Designing a nanobody against ErpA

The starting design is a 118-residue nanobody modelled on the bacterial iron-sulfur cluster insertion protein ErpA.

Target sequence: MITLTDKAAVKVKQLLESENATELALRVAVRPGGCSGYSYEMFFDGEFAADDLVQTFGDVKVVVDPASLQLLEGANLDYNDGLQDAGFKITNPNASRSCGCGQSFS

Starting binder: ELQLVESGGGLVQAGGSLTVSCAASGRIDFLIFEGWSRQAPGKERELVAVIDFLGDTNYADTVKGRFTISRDNAKNTLYLQMNSLKPEDTAMYYCAALLISPSIGTYWGQGTQVTVSG

Folding the sequences together gives this model.
Amino acid sequence: MITLTDKAAVKVKQLLESENATELALRVAVRPGGCSGYSYEMFFDGEFAADDLVQTFGDVKVVVDPASLQLLEGANLDYNDGLQDAGFKITNPNASRSCGCGQSFS
Amino acid sequence: ELQLVESGGGLVQAGGSLTVSCAASGRIDFLIFEGWSRQAPGKERELVAVIDFLGDTNYADTVKGRFTISRDNAKNTLYLQMNSLKPEDTAMYYCAALLISPSIGTYWGQGTQVTVSG
């Protein structure tokens, strides 16, 4: 299971509403690549496989495929609205280190 | 593909004003925020101003009260009005956008140089 903070859930809902796309879910995925061997992807998706993990946080759905879930179990998705490190932030207990660019882990 | 092009940089005397612009072309879906970063020689890049998709702004303490970020949605253009410029504001100024299209990512322009003399 992954977690979505209240701040992150509100932000995702606002983004979906701004584009009239409230039927979409936030897909979080991990791909091979990046400077540390794995990278995060995050995008809005309307098509779910039967074995996807679907979690609801308020009015927002978060979707994770089974392969990505192996690397995202217990991860927390937050949103930082301050100037420093603004944007969506993933804290992942499965990551032992992050690349200096901040977009990958191993 | 989203492209960001900065313009309006130049040489200005201390105490002067300058406006830099960032024109965006290409697909823009699910914009989260836009901002201006700067990098002075020998220093790390620092984010100085942001404006989110709701219009809310934040500024670094070093520029607060002097710089104003704004956006013209009709022109798809981001602005940074810089007043009361100081020599320490000398830097390459980059615009940036965080959006989800097709996946979440930060897009950067190539930068415009601002040099404050005197």

Numbering is sequential along each chain, with no antibody scheme. The binder's CDR1 lies against a hydrophobic patch formed by target Leu15, Phe44, Tyr79 and Phe88. CDR2 meets the target helix carrying Lys11 and the loop around Leu83, while CDR3 runs alongside the target strand from Met42 to Phe44. All structures and binding outcomes here are computed predictions, not measurements. Each mutant is made from the baseline, the best binder so far, and compared with it.

Problem. In CDR1, Asp29 sits near the like charge of target Glu19, and Phe30 packs against target Leu15, Glu19, Ala21 and Phe44. Would D29Y/F30R be worth keeping?

Solution. No, predicted binding declines sharply, and no reliable pose emerges. Putting charged arginine into a largely hydrophobic site is a likely cause, though the changes are not separated.

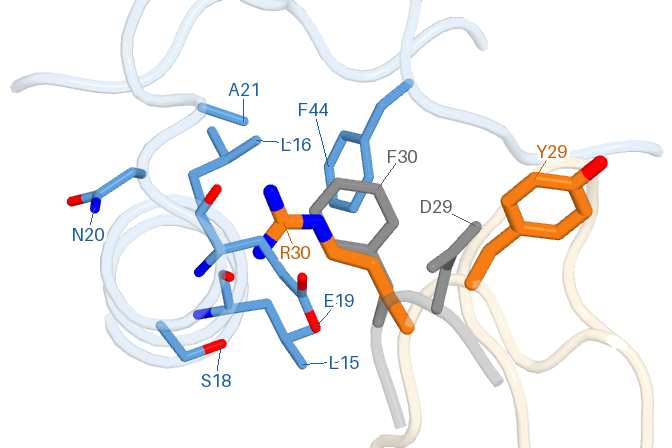
D29Y/F30R laid onto the baseline's pose, with old side chains gray, new ones orange, and target residues including Leu15, Glu19 and Phe44 blue. In every panel, a dashed line is a polar contact in that particular model; the text follows the consensus of the predictions, so the two can differ.

Problem. F30A alone removes the ring that rests on target Leu15 and Phe44. What is the net effect on binding?

Solution. A large predicted loss, with the binder's placement uncertain. Alanine's methyl group is probably too small to cover the patch.

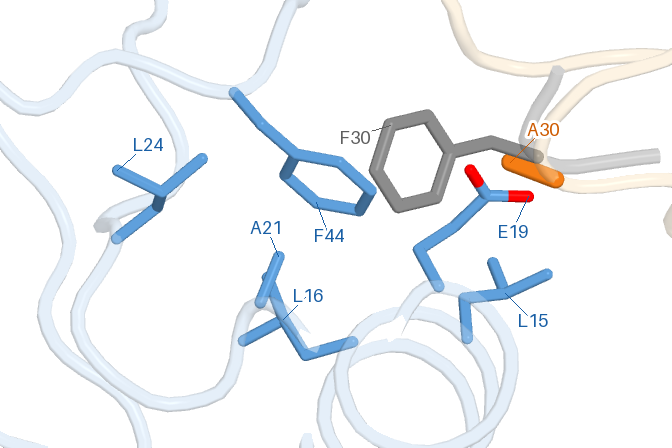
F30A beside target Leu15, Glu19, Ala21 and Phe44.

Problem. Phe53 in CDR2 lies along target Lys11, Gln14, Leu15 and Ser18. Would F53Y make a stronger or weaker binder?

Solution. Much weaker, by prediction, and without a dependable pose. The added hydroxyl may be awkward to accommodate against this helix.

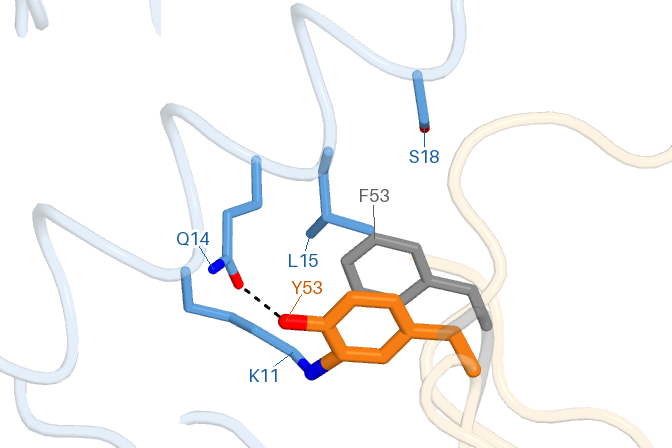
F53Y beside target Lys11, Gln14, Leu15 and Ser18.

Problem. In CDR1, Leu31 grazes target Leu15, while Ile32 nestles among target Leu15, Tyr79 and Phe88. Would L31W/I32M strengthen the grip?

Solution. No, it weakens the modelled grip. Met32 loses target Leu15, and binder Asn58 and Ser103 lose their hydrogen bonds, despite some new packing elsewhere. Either replacement could be disturbing how the loop sits.

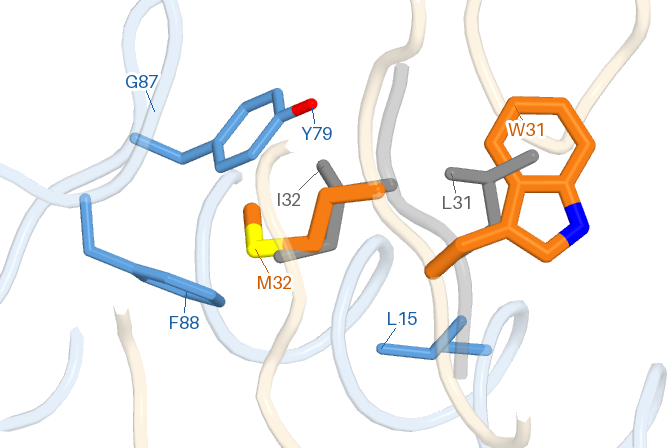
L31W/I32M beside target Leu15, Tyr79 and Phe88.

Problem. Binder Phe30 spans target Leu15, Glu19, Ala21 and Phe44, and Val50 in CDR2 touches target Leu83. Is F30L/V50L worth adopting?

Solution. No, computed binding declines. Leu50 still meets target Leu83, but Leu30 reaches only target Glu19 and Phe44. The pose shifts, and the salt bridge from binder Asp52 to target Lys11 disappears. Reduced coverage at position 30 plausibly contributes.

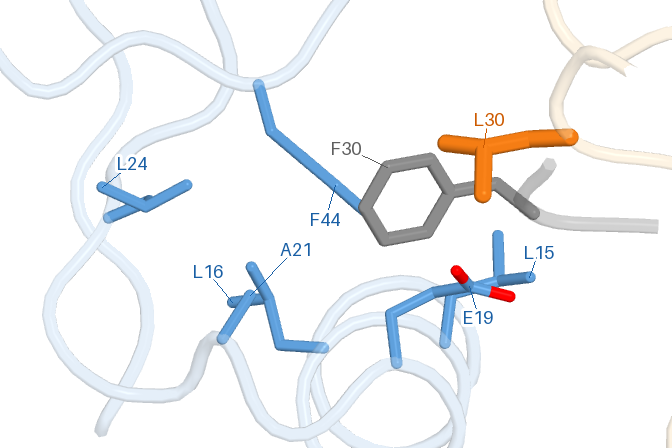
F30L beside target Leu15, Glu19 and Phe44.

Problem. Ile100 in CDR3 rests on target Phe43 and Phe44. What is the net effect of I100P?

Solution. A large loss in predicted binding, with no trustworthy pose. Proline restricts the backbone and lacks an amide hydrogen, so it may distort CDR3 beside the target strand.

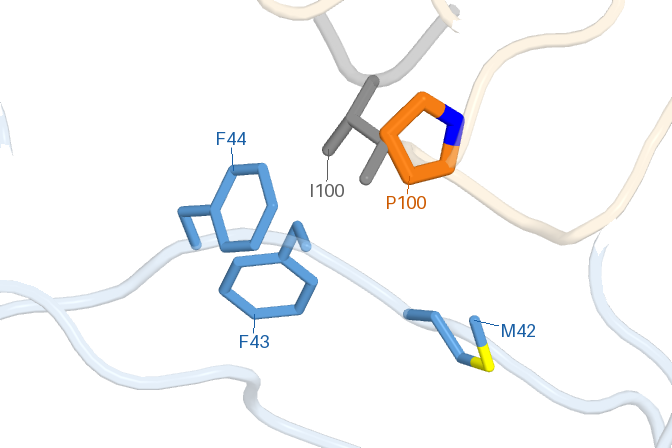
I100P beside target Met42, Phe43 and Phe44.

Problem. Asn58 in CDR2 hydrogen-bonds to the backbone of target Asp81. Would N58D give a stronger or weaker binder?

Solution. Neither; predicted binding is comparable, and the baseline stays. Asp58 only skims the target loop, while binder Phe33, Leu47 and Val50 gain contact with target Phe105, perhaps offsetting the lost bond.

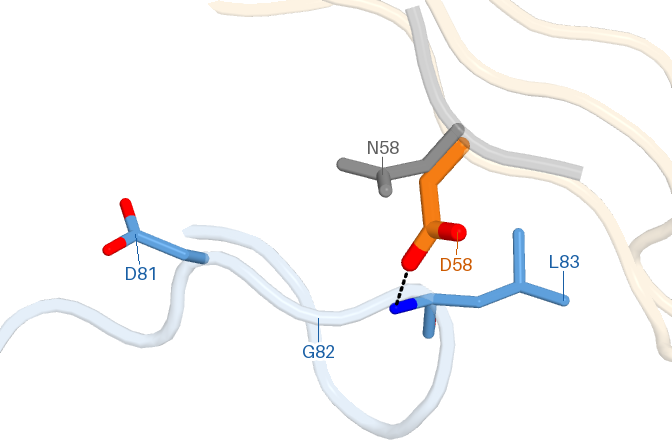
N58D beside target Asp81, Gly82 and Leu83.

Problem. Binder Asp29 lies near target Glu19, and binder Asn58 bonds to target Asp81. Would D29T/N58E tighten the grip?

Solution. Yes, it strengthens predicted binding and becomes the baseline. Neutral Thr29 only brushes target Glu19, and the longer Glu58 packs against target Leu83. Relief of charge repulsion, the new packing, or both may be responsible.

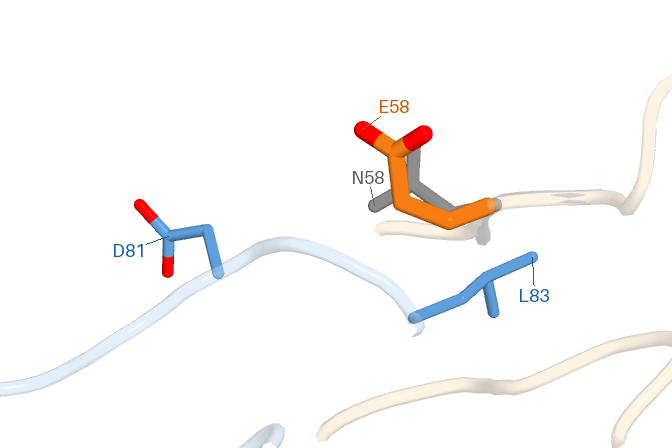
N58E beside target Asp81 and Leu83.

Problem. In CDR3, Ser103 hydrogen-bonds to the backbone of target Met42, while Ile104 packs against that residue and pairs with it backbone to backbone. Would S103G/I104L be worth keeping?

Solution. No, modelled binding declines. Leu104 keeps the pairing and adds target Phe88 and Gln103, but Gly103 loses serine's bond. That loss and glycine's flexibility may matter, though leucine could share the blame.

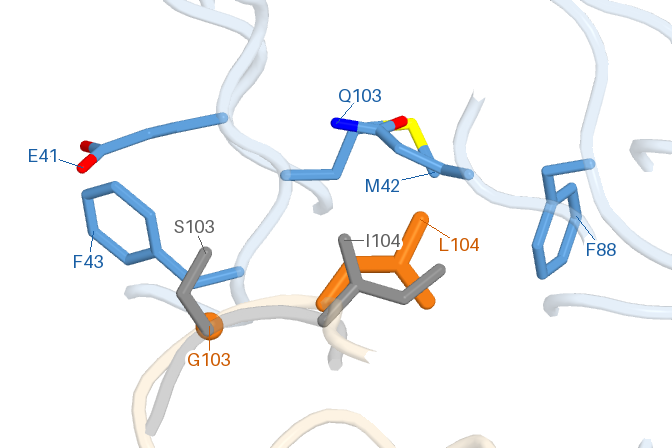
S103G/I104L beside target Met42, Phe43, Phe88 and Gln103.

Problem. Binder Ile32 contacts target Leu15, Tyr79 and Phe88. What is the net effect of I32F?

Solution. A large predicted loss, and the binder cannot be placed with confidence. The rigid ring may be hard to fit within the loop as it stands.

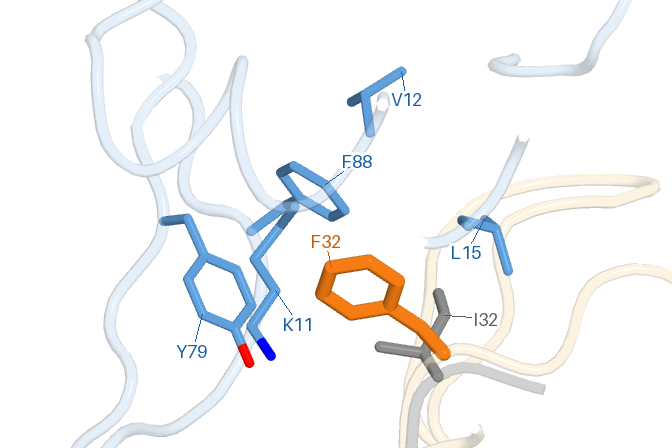
I32F beside target Leu15, Tyr79 and Phe88.

Problem. Pro102 in CDR3 makes only glancing contact with target Met42 and Phe43. Would P102L bind more strongly or more weakly?

Solution. More weakly, in the prediction. Leu102 adds no packing, binder Ser103 loses its bond to target Met42, and binder Phe30 leaves target Leu15. Proline probably helps by holding the loop's shape.

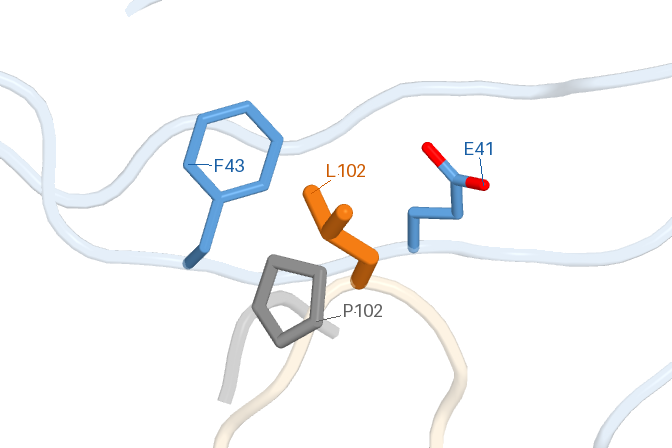
P102L near target Glu41 and Phe43, with the old binder laid onto the new pose.

Problem. I32V shortens the binder side chain lying among target Leu15, Tyr79 and Phe88. Would it strengthen the grip?

Solution. No, computed binding stays roughly where it was, and Ile32 remains. Valine reaches the same partners, suggesting that isoleucine's extra carbon is dispensable.

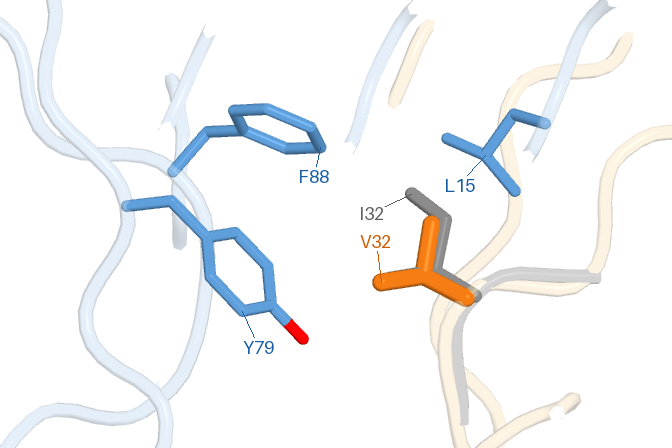
I32V beside target Leu15, Tyr79 and Phe88.

Problem. Phe33 in CDR1 touches target Ala86, and binder Phe53 now lies on target Gln14, Leu15 and Ser18. Is F33M/F53Y worth adopting?

Solution. No, predicted binding declines. Met33 adds target Phe105. Tyr53 meets target Lys11 and hydrogen-bonds to Gln14, but leaves Leu15 and Ser18. Since F53Y also fares poorly alone, trading hydrophobic packing for a polar bond is the likelier cost.

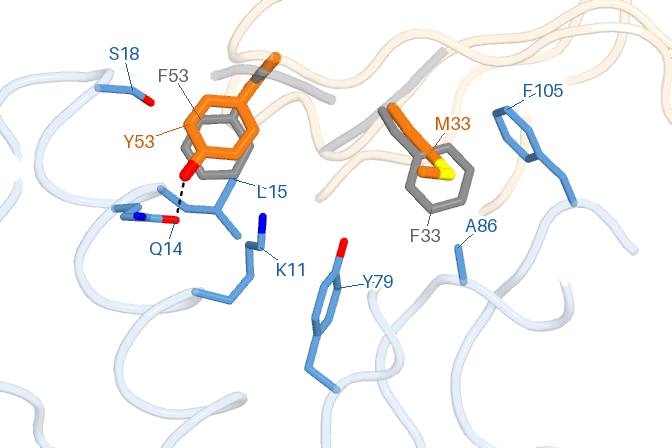
F33M/F53Y beside target Lys11, Gln14, Ala86 and Phe105.

Problem. Binder Glu58 leans on target Leu83, and binder Ile104 pairs with target Met42. What is the net effect of E58N/I104L?

Solution. A net loss in modelled binding. Asn58 hardly reaches the target loop, Leu104 has no stable contact, and binder Ser103 loses its hydrogen bond. CDR3 seems to sit differently on the strand, although the reversal at 58 may also count.

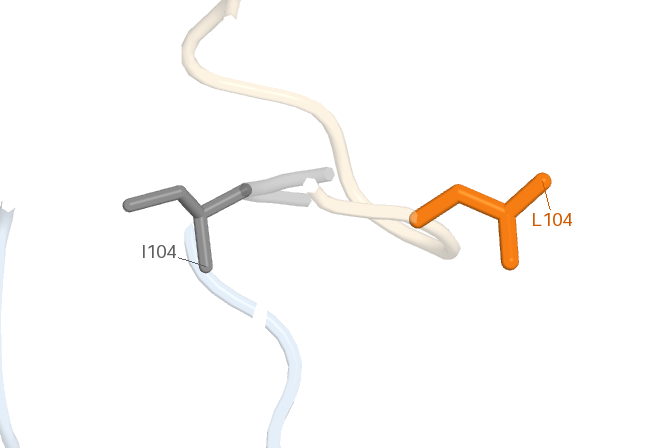
I104L, with the old binder laid onto the new pose and no target residue near enough to draw.

Problem. Binder Ile100 touches target Phe43 and Phe44. Would I100M make a stronger or weaker binder?

Solution. Stronger, by prediction, and it joins the baseline. Met100 keeps those partners and also reaches target Leu15, Leu26, Met42 and Phe88. Its longer, unbranched side chain probably threads further into the hydrophobic patch.

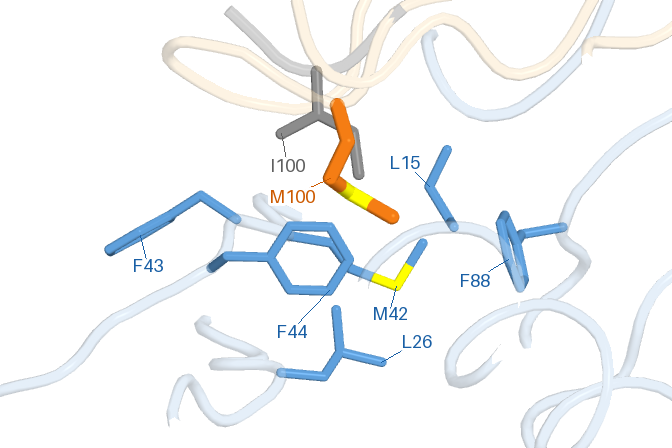
I100M beside target Leu15, Leu26, Met42, Phe43, Phe44 and Phe88.

Problem. Binder Phe53 covers target Lys11, Gln14, Leu15 and Ser18, and Ala96 in CDR3 touches target Phe105. Would F53D/A96F strengthen the grip?

Solution. No, it greatly weakens the predicted grip. Asp53 gains a salt bridge to target Lys11 but gives up the helix packing. Phe96 finds no steady partner, and binder Phe33 and Leu47 lose target Phe105. Lost packing at either site could outweigh the charge pair.

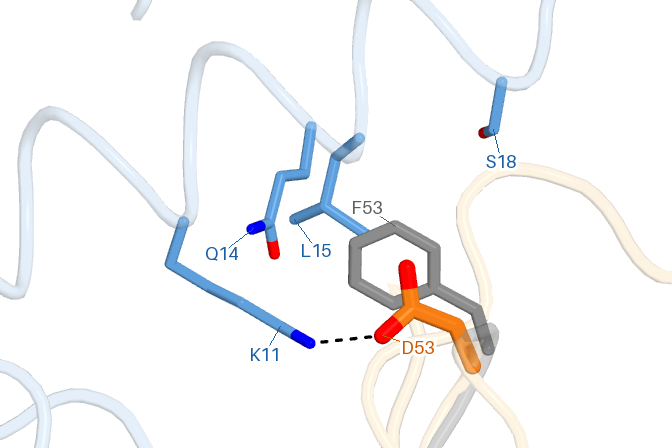
F53D beside target Lys11, Gln14, Leu15 and Ser18.

Problem. Binder Leu31 only grazes target Leu15. Would L31F be worth keeping?

Solution. No, computed binding declines. Phe31 is just as peripheral, and binder Phe33 loses target Gly87. These small differences do not clearly explain the result.

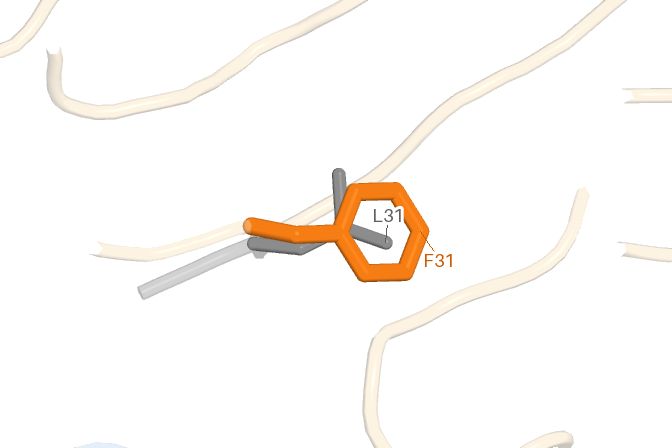
L31F, with no target residue near enough to draw.

Problem. Binder Ile32 meets target Leu15, Tyr79 and Phe88, while its neighbour Phe33 meets target Ala86, Gly87 and Phe105. What is the net effect of I32F/F33L?

Solution. A net gain in predicted binding, making this the baseline. Phe32 keeps isoleucine's partners and adds target Phe44. Leu33 touches target Asp81, Ala86 and Phe105. Binder Ser103 gains a hydrogen bond to target Glu41, while binder Met100 withdraws from target Leu15 and Leu26.

I32F alone fares badly on an earlier baseline, so context matters. The smaller Leu33 may make room for the ring, but Met100 has also arrived since then and could contribute.

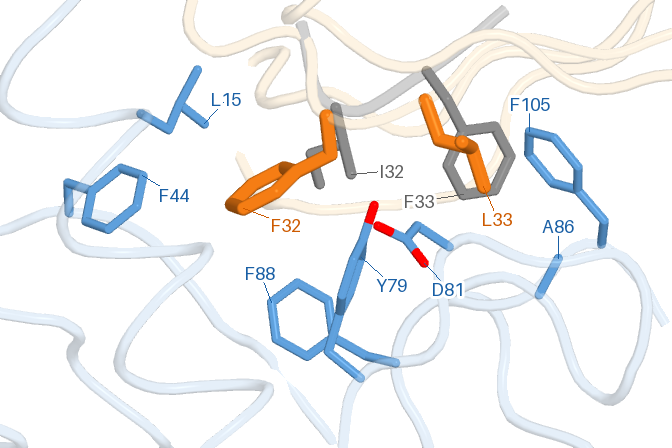
I32F/F33L beside target Leu15, Phe44, Tyr79, Ala86, Phe88 and Phe105.

Problem. Binder Val50 packs against target Leu83 and Phe105. Binder Ile104 pairs with target Met42 and also touches target Phe43, Phe44 and Phe88. Would V50S/I104L give a stronger or weaker binder?

Solution. Far weaker, as modelled, with no reliable pose. Serine puts a polar group against nonpolar partners, and leucine lacks the beta branching that suits an extended backbone. Either could be responsible.

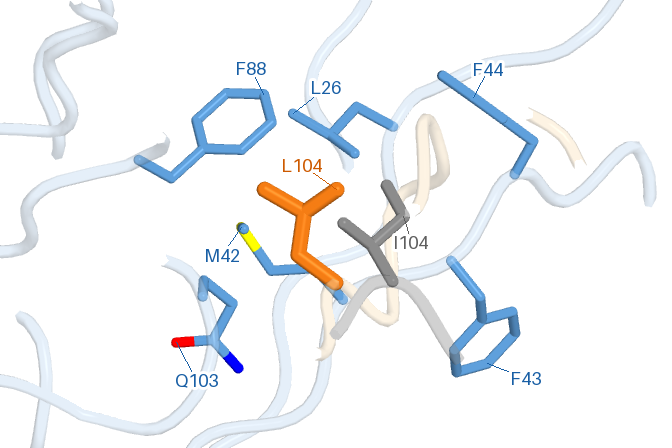
I104L laid onto the baseline's pose, near target Met42, Phe43, Phe44 and Phe88.

The best design carries D29T/I32F/F33L/N58E/I100M. It is predicted to bind far better than the starting design, with a confidently modelled interface.

Final binder: ELQLVESGGGLVQAGGSLTVSCAASGRITFLFLEGWSRQAPGKERELVAVIDFLGDTEYADTVKGRFTISRDNAKNTLYLQMNSLKPEDTAMYYCAALLMSPSIGTYWGQGTQVTVSG

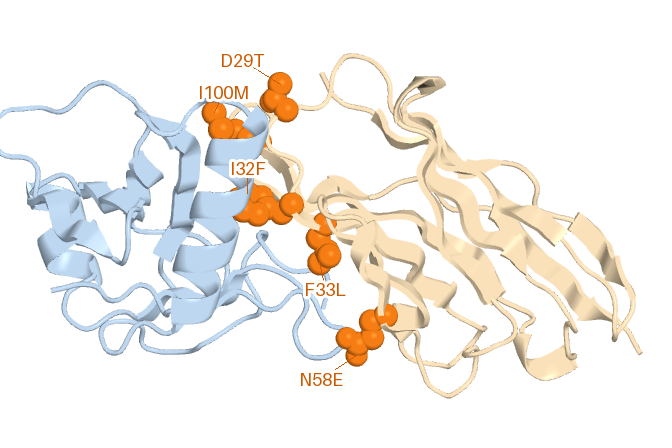
The final complex, with the target pale blue, the binder pale orange and side chains that differ from the start as orange spheres.

Against ErpA, the predictions favor broad hydrophobic coverage of target Leu15, Phe44 and Phe88. On the binder, that means phenylalanine at 30 and 53 along the target helix, flexible methionine at 100, and phenylalanine at 32 in the company of Leu33 and Met100. In the earlier setting, isoleucine or valine suits position 32.

Along the target strand, they favor keeping binder Pro102, hydrogen-bonding Ser103, and Ile104, whose backbone pairs with target Met42. Binder Leu47 and Val50 cover target Leu83 and Phe105, and binder Ala96, Leu98, Thr106 and Trp108 also gather around that phenylalanine. At the edges, neutral Thr29 and Glu58 are favored as a pair on the binder.

The predictions discourage smaller or more polar residues at binder positions 30 and 53, aromatic bulk at 31, and proline at 100. Every mutant containing Leu104 also loses predicted binding, though that change is never tested alone.